# Shaping an antibody against AlpA

A glutamate on a helix near the C-terminus of the target is ringed by both positively charged and hydrophobic side chains from the starting antibody. The target is prophage CP4-57 regulatory protein (AlpA) from Paenibacillus, possibly a single domain of it, and the binder is an antibody Fv. All structures and binding effects described here are predicted by computation, not measured in a laboratory.

Target sequence: MKFSITKCTELAHEARGEVGECILSLIDEIRILREQVAASPSYPKLVGSAEVSEILGIDRRNMHHKRKTKGFPDPVLVIKSGPLWIEDAIIEFRDESDDRRRKDEDK

Starting design: VH: DVQLVESGGGLVQPGGSRKLSCAASGFTFSNRNMHWVRQAPEMGLEWVAYINADGTEKYYGDTVKGRFTISRDNPKNTLFLQMTSLRSEDTAMYYCARQLFRSSPFRGGFRYWGQGTSVTVSS VL: NIMLTQSPSSLAVSAGERVTMSCKSTQSLLQPFVGLNYLAWYQQKPGQSPKLLIYWASQRHSGVPDRFTGSGSGTDFTLTINSVQPEDLAVYYCHQSYGPPTFGGGTKLEIK

Co-folded model of the target and the binder:
């Protein structure tokens, strides 16, 4: 049986008594925990230089040059194997670079 | 050339209903999380609702929960806000906003805003 | 909900002057694993919709002039305009996205 708040609520009312009350209490605990998880900041997805080069569509050997581009995101962590970036920041940089190139071509 | 254009505002009586639309262009609408944000002279800026890219996840501000419904039509690049049981406190300029980042709700702010559509709730 | 308090509510300065404004949060906006604060700053000029200036407390959005600087961490944040220009006439809002989004009440900047 797949977990369903709606289905379990129906079963709790059918069960009645202490069993029904226990099930409703568990449903309420699950609702509270789900709201807490939804409100908590998620751990952001991190990417290294190799993934960055794939996202940007460039050769890894060009990463040092690309990082000098105006507006290129700063890494958020630097570990032994190299810098790490927030994936979303790299995707936004790519998307905005494409928009600038399109506008320049229209001039 | 990201554009967000709201429509459907106007004057409405207390207790009434209204559906706002936001036409999106210049980006892949179907893979972006979207929001409604409103602005009133007394209340300032207030976040109203969130919907994820495929429409399976929705969140509402406490002041509108149970009365407003956010939805989207991805083939038509359109975001909606269905408002019911309207109150004078709902009088505001309503903005459609695109979240800066794709992946998580609420992280990093609102990159693009429409010009807004005005809703006035008055008898 | 996380409340944001902005101060001052308004100020007026001459062009070229340095301006600071404050945003205080009722709880920390810091994501501890990556050290990011989920606070943004917006500029709203008269008759316009808000425009994103700063995200993650200190990151200037693309195209935002260098004179705009965001700083702070945890519960206390500052937006600084190092040399105010006439076009900076606006209301400035802070916004948190650590939880369900909320906004500060705004700081109105006038240029003498």
């Amino acid at each position: 049986m797949k977990f369903s708040i709606t289905k379990c609520t129906e079963l709790a009312h059918e069960a009645r008594g202490e069993v029904g009350e226990c099930i409703l209490s568990l449903i309420d605990e699950i609702r509270i925990l789900r709201e807490q998880v939804a409100a908590s900041p998620s751990y952001p997805k991190l990417v290294g230089s190799a993934e960055v080069s794939e996202i940007l569509g460039i050769d890894r050997r060009n990463m040092h040059h690309k990082r000098k581009t105006k507006g290129f995101p700063d890494p958020v962590l630097v570990i032994k194997s190299g810098p790490l970036w927030i994936e979303d920041a790299i995707i936004e940089f790519r998307d905005e670079s494409d928009d600038r190139r399109r506008k320049d071509e229209d001039k | 050339d990201v554009q967000l254009v709201e429509s459907g505002g106007g004057l409405v009586q207390p207790g009434g209903s209204r559906k706002l639309s936001c036409a999106a262009s210049g980006f892949t609408f179907s893979n972006r999380n979207m929001h409604w944000v409103r602005q009133a002279p007394e209340m300032g800026l207030e976040w109203v609702a969130y919907i994820n890219a495929d429409g399976t996840e929705k969140y509402y501000g406490d002041t509108v929960k149970g009365r407003f419904t956010i939805s989207r039509d991805n083939p038509k690049n359109t975001l909606f806000l269905q408002m019911t049981s309207l109150r004078s406190e709902d009088t505001a300029m309503y903005y459609c906003a695109r979240q800066l980042f794709r992946s998580s709700p609420f992280r990093g702010g609102f990159r693009y805003w429409g010009q807004g559509t005005s809703v006035t709730v008055s008898s | 909900n996380i409340m944001l308090t902005q101060s001052p509510s308004s100020l007026a300065v001459s062009a070229g002057e340095r301006v600071t404004m404050s945003c205080k949060s009722t709880q920390s906006l810091l994501q501890p694993f990556v050290g990011l604060n989920y606070l943004a700053w917006y500029q709203q000029k008269p008759g316009q919709s808000p425009k994103l200036l700063i995200y993650w407390a200190s990151q200037r959005h693309s195209g935002v002039p260098d004179r705009f600087t965001g700083s702070g961490s945890g519960t206390d944040f500052t937006l600084t305009i190092n040399s105010v220009q006439p076009e900076d006439l606006a209301v400035y809002y802070c916004h948190q996205s650590y939880g369900p989004p909320t906004f500060g009440g705004g700081t109105k900047l006038e240029i003498k």

Numbering is sequential along each chain. Binder residues are marked VH or VL, and unmarked residues belong to the target. The ringed glutamate is Glu92. Each variant is built on and compared with the current lead, initially the starting design.

## 1. CDR-H3, CDR-L1 and CDR-L3

Q: VH Arg111 forms a salt bridge with Glu96, VL Leu36 packs against Ile86, and VL Pro100 rests on Ala39. What does VH R111K + VL L36I + VL P100R do?

A: Predicted binding is stronger, and this variant becomes the current lead. VH Lys111 pairs with both Glu92 and Glu96, VL Ile36 reaches Val76 as well as Ile86, and VL Arg100 forms a salt bridge with Glu35. VH Tyr59 also gains contact with Glu35, while VL Tyr38 leaves Pro41. Better charge pairing and broader hydrophobic packing are both plausible causes, but their shares cannot be separated.

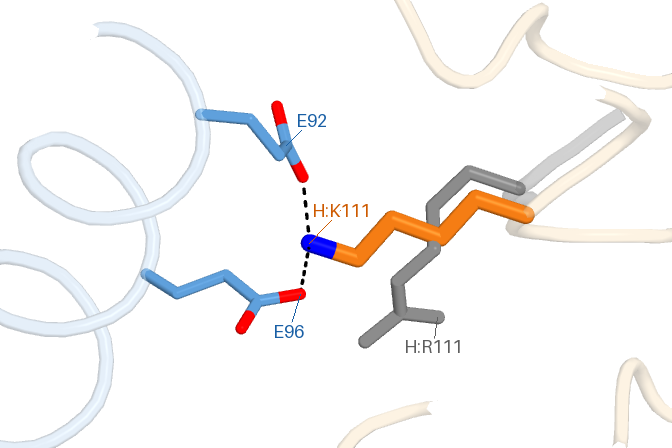
VH R111K beside Glu92 and Glu96, with the old side chain gray, the new one orange and target residues blue. Only one of the repeated predictions is pictured each time, with dashes for its possible hydrogen bonds; the text counts only contacts that most of the models share.

## 2. Neighbors in CDR-H2

Q: VH Lys58 has no lasting contact with the target, and VH Tyr59 lies against Glu35 and Ala38. How does VH K58I + VH Y59H fare?

A: The pair is expected to enhance affinity and is carried forward. VH Ile58 is still out of contact, and VH His59 only grazes Ala38. Elsewhere, VH Asp1 gains a salt bridge with Lys103 and VH Arg98 loses one with Glu92. These contacts do not explain the gain.

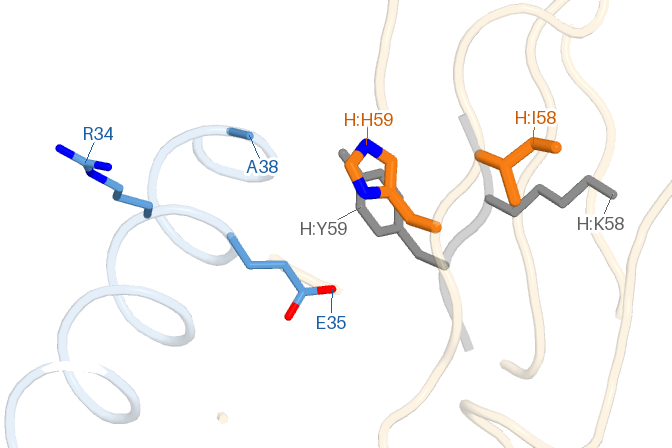
VH Y59H + VH K58I with Arg34, Glu35 and Ala38.

## 3. Position 28 of CDR-H1

Q: VH Thr28 makes no consistent target contact. What follows from the larger, aromatic side chain of VH T28Y?

A: The substitution is predicted to diminish binding. VH Tyr28 merely brushes the target's Arg102. VH Arg98 recovers its salt bridge with Glu92, but VL Arg100 loses its own with Glu35. The ring may disturb the fit while adding little packing.

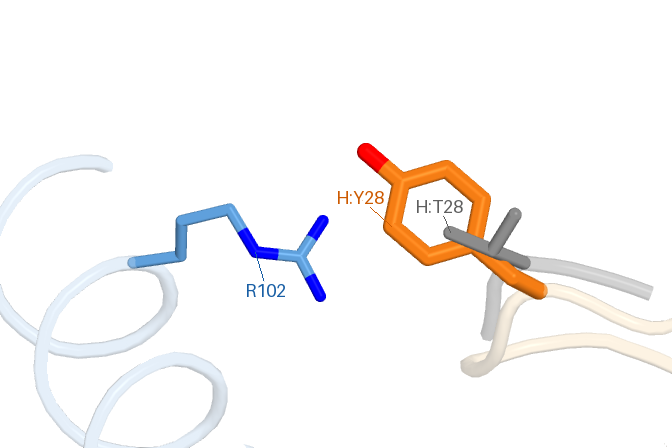
VH T28Y near the target's Arg102.

## 4. Position 107 of CDR-H3

Q: VH Arg107 hydrogen-bonds to the backbone of Ser40, just past the end of a target helix. What is the effect of VH R107K?

A: Predicted binding is essentially unchanged, so the current lead stays. VH Lys107 makes only light contact with Ala38 and Ser40. Both side chains offer a flexible positive charge, which suits the exposed carbonyls at a helix end and may explain the tie.

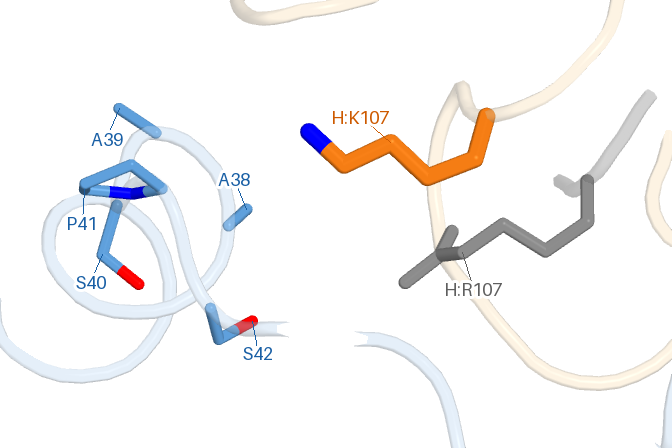
VH R107K beside the stretch from Ala38 to Ser42.

## 5. Threonines in CDR-H1 and CDR-H2

Q: Neither VH Thr28 nor VH Thr56 steadily touches the target. What happens with VH T28Y + VH T56S?

A: This combination is expected to reduce affinity. VH Ser56 forms a backbone hydrogen bond to Arg34, while VH Tyr28 finds no partner. Since VH T28Y is also unfavorable alone, it is the likelier cause, and the serine's own effect remains open.

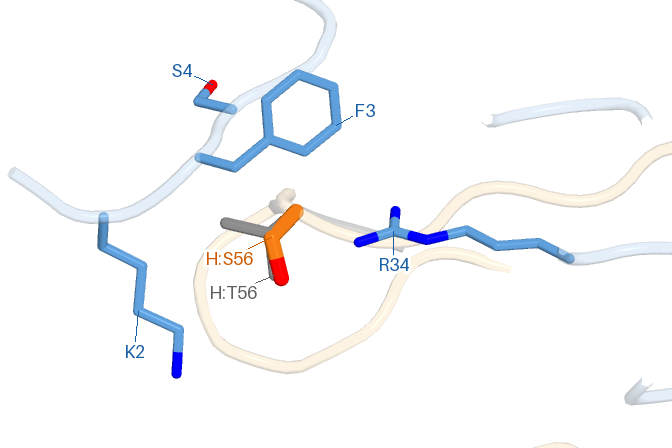
VH T56S with Lys2, Phe3, Ser4 and Arg34, the old binder laid onto the new pose.

## 6. Position 34 of CDR-L1

Q: VL Val34 sits against Pro44, Leu46 and Val76. How does the design respond to VL V34E?

A: Predicted binding is much weaker. No reliable binding pose emerges, so the glutamate's contacts are unknown. The valine's partners are all nonpolar, and a carboxylate among them would probably give up water without finding a compensating charge.

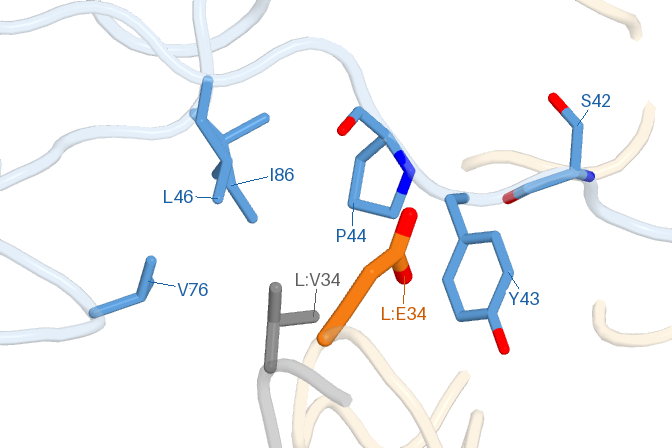
VL V34E laid onto the earlier pose, with Ser42, Tyr43, Pro44, Leu46, Val76 and Ile86.

## 7. Rings in CDR-H2 and CDR-L1

Q: VH His59 grazes Ala38, and VL Phe33 packs against Tyr43 and Leu77. What comes of VH H59Y + VL F33I?

A: Together they are predicted to diminish binding. VH Tyr59 regains its packing on Glu35 and Ala38, whereas VL Ile33 keeps Tyr43 but misses Leu77. The shorter reach of isoleucine could be responsible. However, the variant also reverses part of the favorable pair in variant 2, so either substitution may contribute.

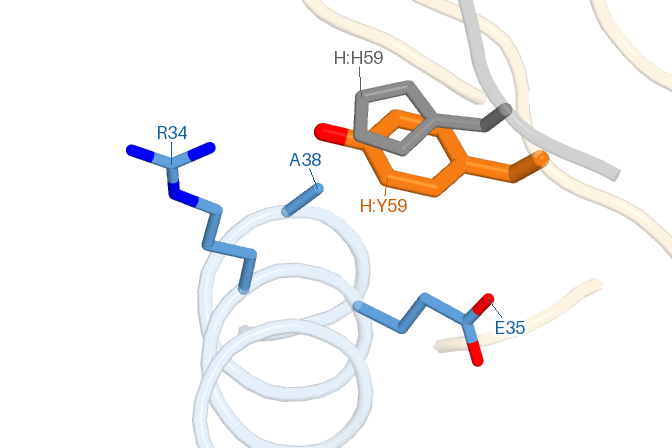
VH H59Y with Arg34, Glu35 and Ala38.

## 8. Position 38 of CDR-L1

Q: VL Tyr38 makes glancing contact with Pro44. What does VL Y38F, which removes only a hydroxyl, do?

A: It is expected to reduce affinity sharply. VL Phe38 has no stable target contact, and VH Arg107 moves its backbone hydrogen bond from Ser40 to Ser42. The hydroxyl may help organize the binder's loops, but the contacts alone do not account for so large a loss.

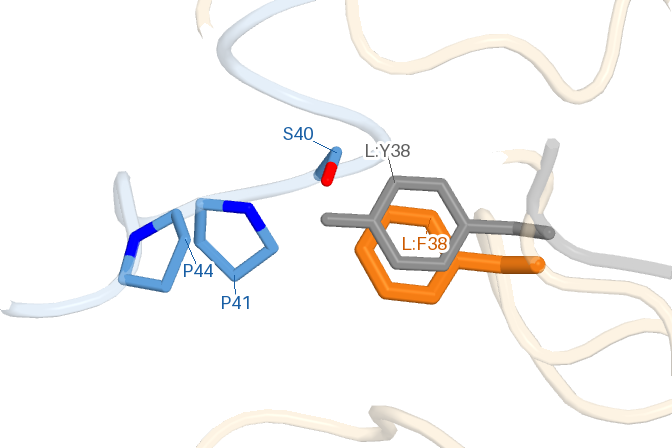
VL Y38F with Ser40, Pro41 and Pro44.

## 9. Position 100 of CDR-H3

Q: VH Leu100 packs against Glu92. What is the result of VH L100F?

A: Predicted binding is weaker. VH Phe100 still lies on Glu92 and gains no new partner, while a salt bridge between framework residue VH Lys65 and Glu35 disappears. The bulkier, rigid ring may fit this crowded spot less comfortably.

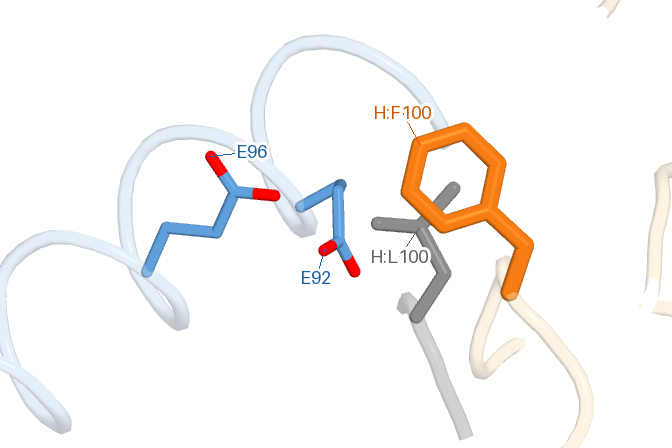
VH L100F beside Glu92 and Glu96.

## 10. CDR-L1 and CDR-L3

Q: VL Gln31 rests on Tyr43 and Pro44, and VL Arg100 pairs with Glu35. How does VL Q31D + VL R100K compare?

A: The pair is predicted to diminish binding greatly. The pose shifts, leaving VL Asp31 scarcely touching Pro44 and VL Lys100 without a steady partner. VH Lys65 loses Glu35, VH Arg107 loses Ser40, and contact with Val76 passes from VL Val34 to VL Ile36. Aspartate may be too short and charged for the target loop, and lysine may not match arginine's reach; neither is tested alone.

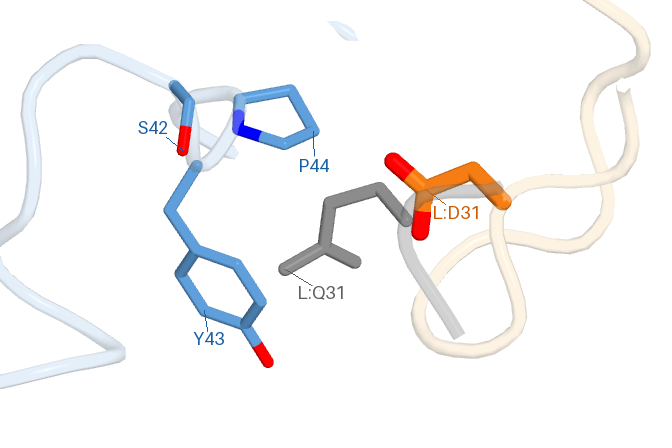
VL Q31D with Ser42, Tyr43 and Pro44.

## 11. Position 100 of CDR-L3

Q: In the current lead, VL Arg100 forms a salt bridge with Glu35. What happens with VL R100V alone?

A: This substitution is expected to reduce affinity. VL Val100 is out of steady contact, and the links from VH Lys65 to Glu35 and VH Arg107 to Ser40 again disappear. Since neither valine nor lysine keeps the salt bridge, arginine's length and guanidinium group probably matter along with its charge.

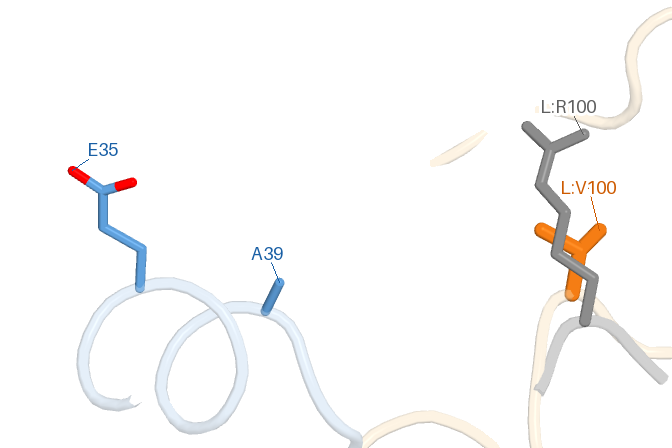
VL R100V with Glu35 and Ala39.

## 12. Across the VH loops

Q: VH Asn31, VH Thr56 and VH Gly108 lack regular target contacts, while VH Arg107 bonds to the Ser40 backbone. What does VH N31R + VH T56S + VH R107K + VH G108T do?

A: The set is predicted to boost binding and becomes the current lead. VH Ser56 packs on Ser4, pairs backbone to backbone with Ile5, and makes a backbone hydrogen bond to Arg34. Next door, VH Gly55 hydrogen-bonds with Thr6. VH Lys107 bonds to the backbones of Ala38 and Ser40, while VH Arg31 and VH Thr108 make no steady contact. VH Arg32 gains a salt bridge with Asp99, and VH Lys65 loses Glu35.

The small serine may let CDR-H2 settle against the target's N-terminus. Still, it does not rescue variant 5, and the lysine alone is neutral, so the credit belongs to the combination.

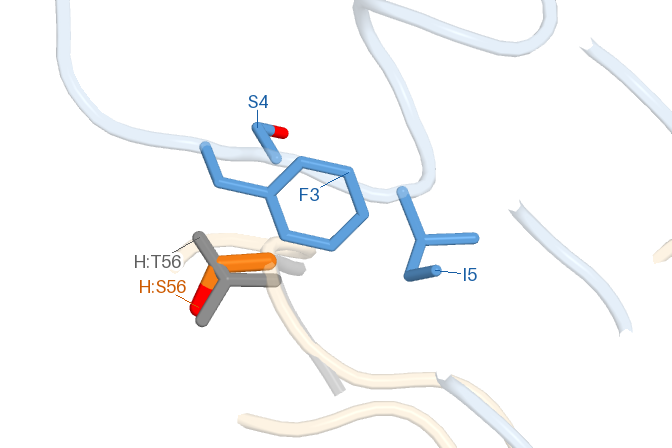
VH T56S with Phe3, Ser4 and Ile5, the old binder laid onto the new pose.

## 13. CDR-H2 and CDR-H3

Q: VH Ser56 contacts Ser4, Ile5 and Arg34, and VH Phe101 covers Asp88, Ala89 and Glu92. What follows from VH S56R + VH F101D?

A: Predicted binding is far weaker, and the complex cannot be modelled with confidence. Arginine may crowd the close backbone pairing and repel Arg34, while aspartate replaces a packing ring with a negative charge among acidic residues. Either could be enough.

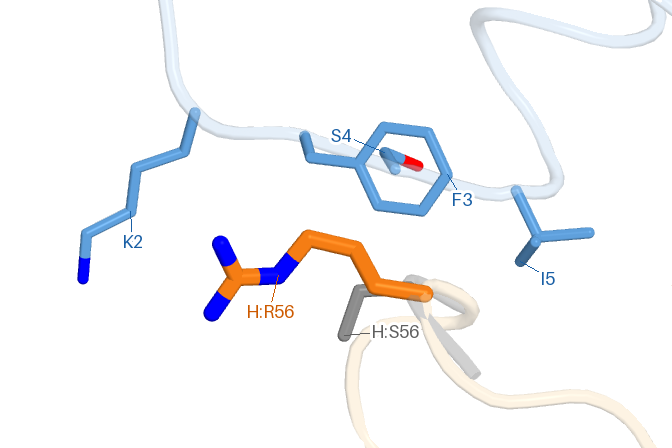
VH S56R laid onto the earlier pose, with Lys2, Phe3, Ser4 and Ile5.

## 14. Position 109 of CDR-H3

Q: VH Gly109 has no persistent contact with the target. What does adding a methyl group through VH G109A do?

A: It is expected to enhance affinity, making this variant the current lead. VH Ala109 also stays clear of the target, but VH Arg32 gains a salt bridge with Glu96 and VH Ser103 a backbone hydrogen bond to Asp88. Alanine restricts backbone motion more than glycine, so it may steady CDR-H3 in a useful shape.

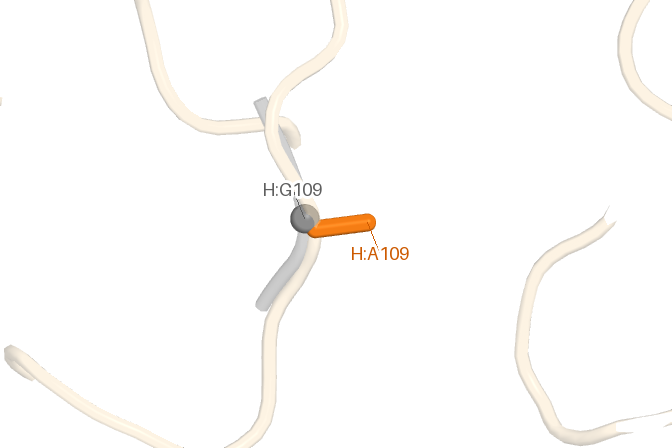
VH G109A, with no target residue close enough to be drawn.

## 15. CDR-H2, CDR-H3 and CDR-L3

Q: VH Asp54 pairs with Lys2, and VH Ser56 contacts Ser4, Ile5 and Arg34. VH Lys111 bridges Glu92 and Glu96, and VL Tyr98 packs on Pro41. How does VH D54K + VH S56T + VH K111R + VL Y98F fare?

A: The combination is predicted to diminish binding severely. VL Phe98 keeps Pro41, but all three new VH residues lack steady contacts. The Thr6 backbone pairing and both gains of variant 14 vanish, although VH Asp1 picks up Lys103. Charge reversal opposite Lys2 and a branched residue at VH 56 plausibly dislodge CDR-H2, but no single cause is isolated.

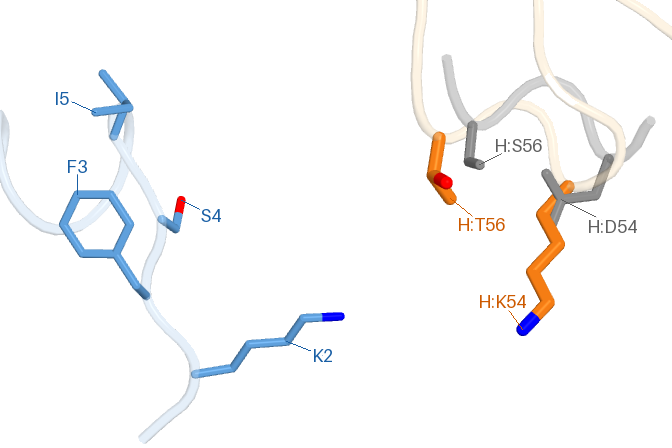
VH S56T + VH D54K with Lys2, Phe3, Ser4 and Ile5.

## 16. CDR-H2, CDR-L1 and CDR-L2

Q: VH Ile58 now packs on Ile5, VL Phe33 spans Tyr43 and Leu77, and VL Gln59 skims Asp74. What is the effect of VH I58K + VL F33I + VL Q59T?

A: Predicted binding is much weaker. VH Lys58 and VL Thr59 have no lasting contacts, and VL Ile33 again misses Leu77. VH Asp54 loses Lys2, and VH Gly55 loses Thr6. Lysine is a poor partner for nonpolar Ile5, which may explain the release of the N-terminus, though the VL substitutions could share the cost.

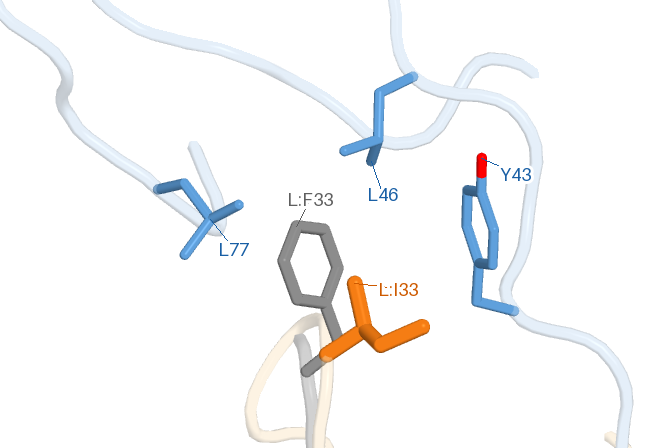
VL F33I with Tyr43, Leu46 and Leu77.

## The resulting design

Variant 14 is the best overall, with a confidently modelled interface and far stronger predicted binding than the start. It carries VH N31R + T56S + K58I + Y59H + R107K + G108T + G109A + R111K and VL L36I + P100R.

Final design: VH: DVQLVESGGGLVQPGGSRKLSCAASGFTFSRRNMHWVRQAPEMGLEWVAYINADGSEIHYGDTVKGRFTISRDNPKNTLFLQMTSLRSEDTAMYYCARQLFRSSPFKTAFKYWGQGTSVTVSS VL: NIMLTQSPSSLAVSAGERVTMSCKSTQSLLQPFVGINYLAWYQQKPGQSPKLLIYWASQRHSGVPDRFTGSGSGTDFTLTINSVQPEDLAVYYCHQSYGRPTFGGGTKLEIK

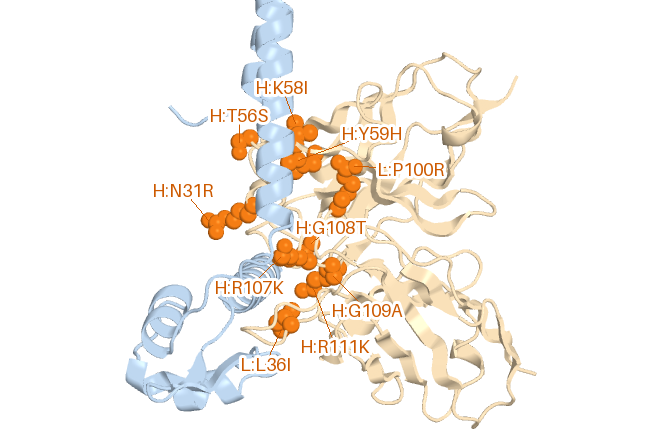
The final complex, with the target pale blue, the binder pale orange and side chains that differ from the start as orange spheres.

## What this target wants

On the acidic helix, the predictions favor positive side chains around a hydrophobic center. VH Arg32, VH Arg98 and VH Lys111 pair with Glu92 and Glu96, and VH Arg102 pairs with Asp95. Among them, VH Leu100 packs on Glu92 and VH Phe101 on Asp88 and Ala89, with VH Ala109 probably supporting the loop.

The nonpolar patch of Tyr43, Pro44, Leu46, Val76, Leu77 and Ile86 is best served in these models by an aromatic ring at VL 33 and aliphatic residues at VL 34 and VL 36. Nearby, they favor arginine at VL 100 for Glu35 and tyrosine at VL 38, while VH 107 accepts lysine or arginine. At the N-terminus, the favored combination is an acid at VH 54 for Lys2, small VH Gly55 and VH Ser56 for backbone pairing, and a hydrophobic VH 58 for Ile5.

The predictions argue most directly against a negative charge at VL 34, removing the VL Tyr38 hydroxyl, valine at VL 100, and the aromatic substitutions tried at VH 28 and VH 100. With less certainty, since these come only in combinations, they disfavor acids at VH 101 and VL 31, isoleucine at VL 33, and positive charges at VH 54, VH 56 and VH 58.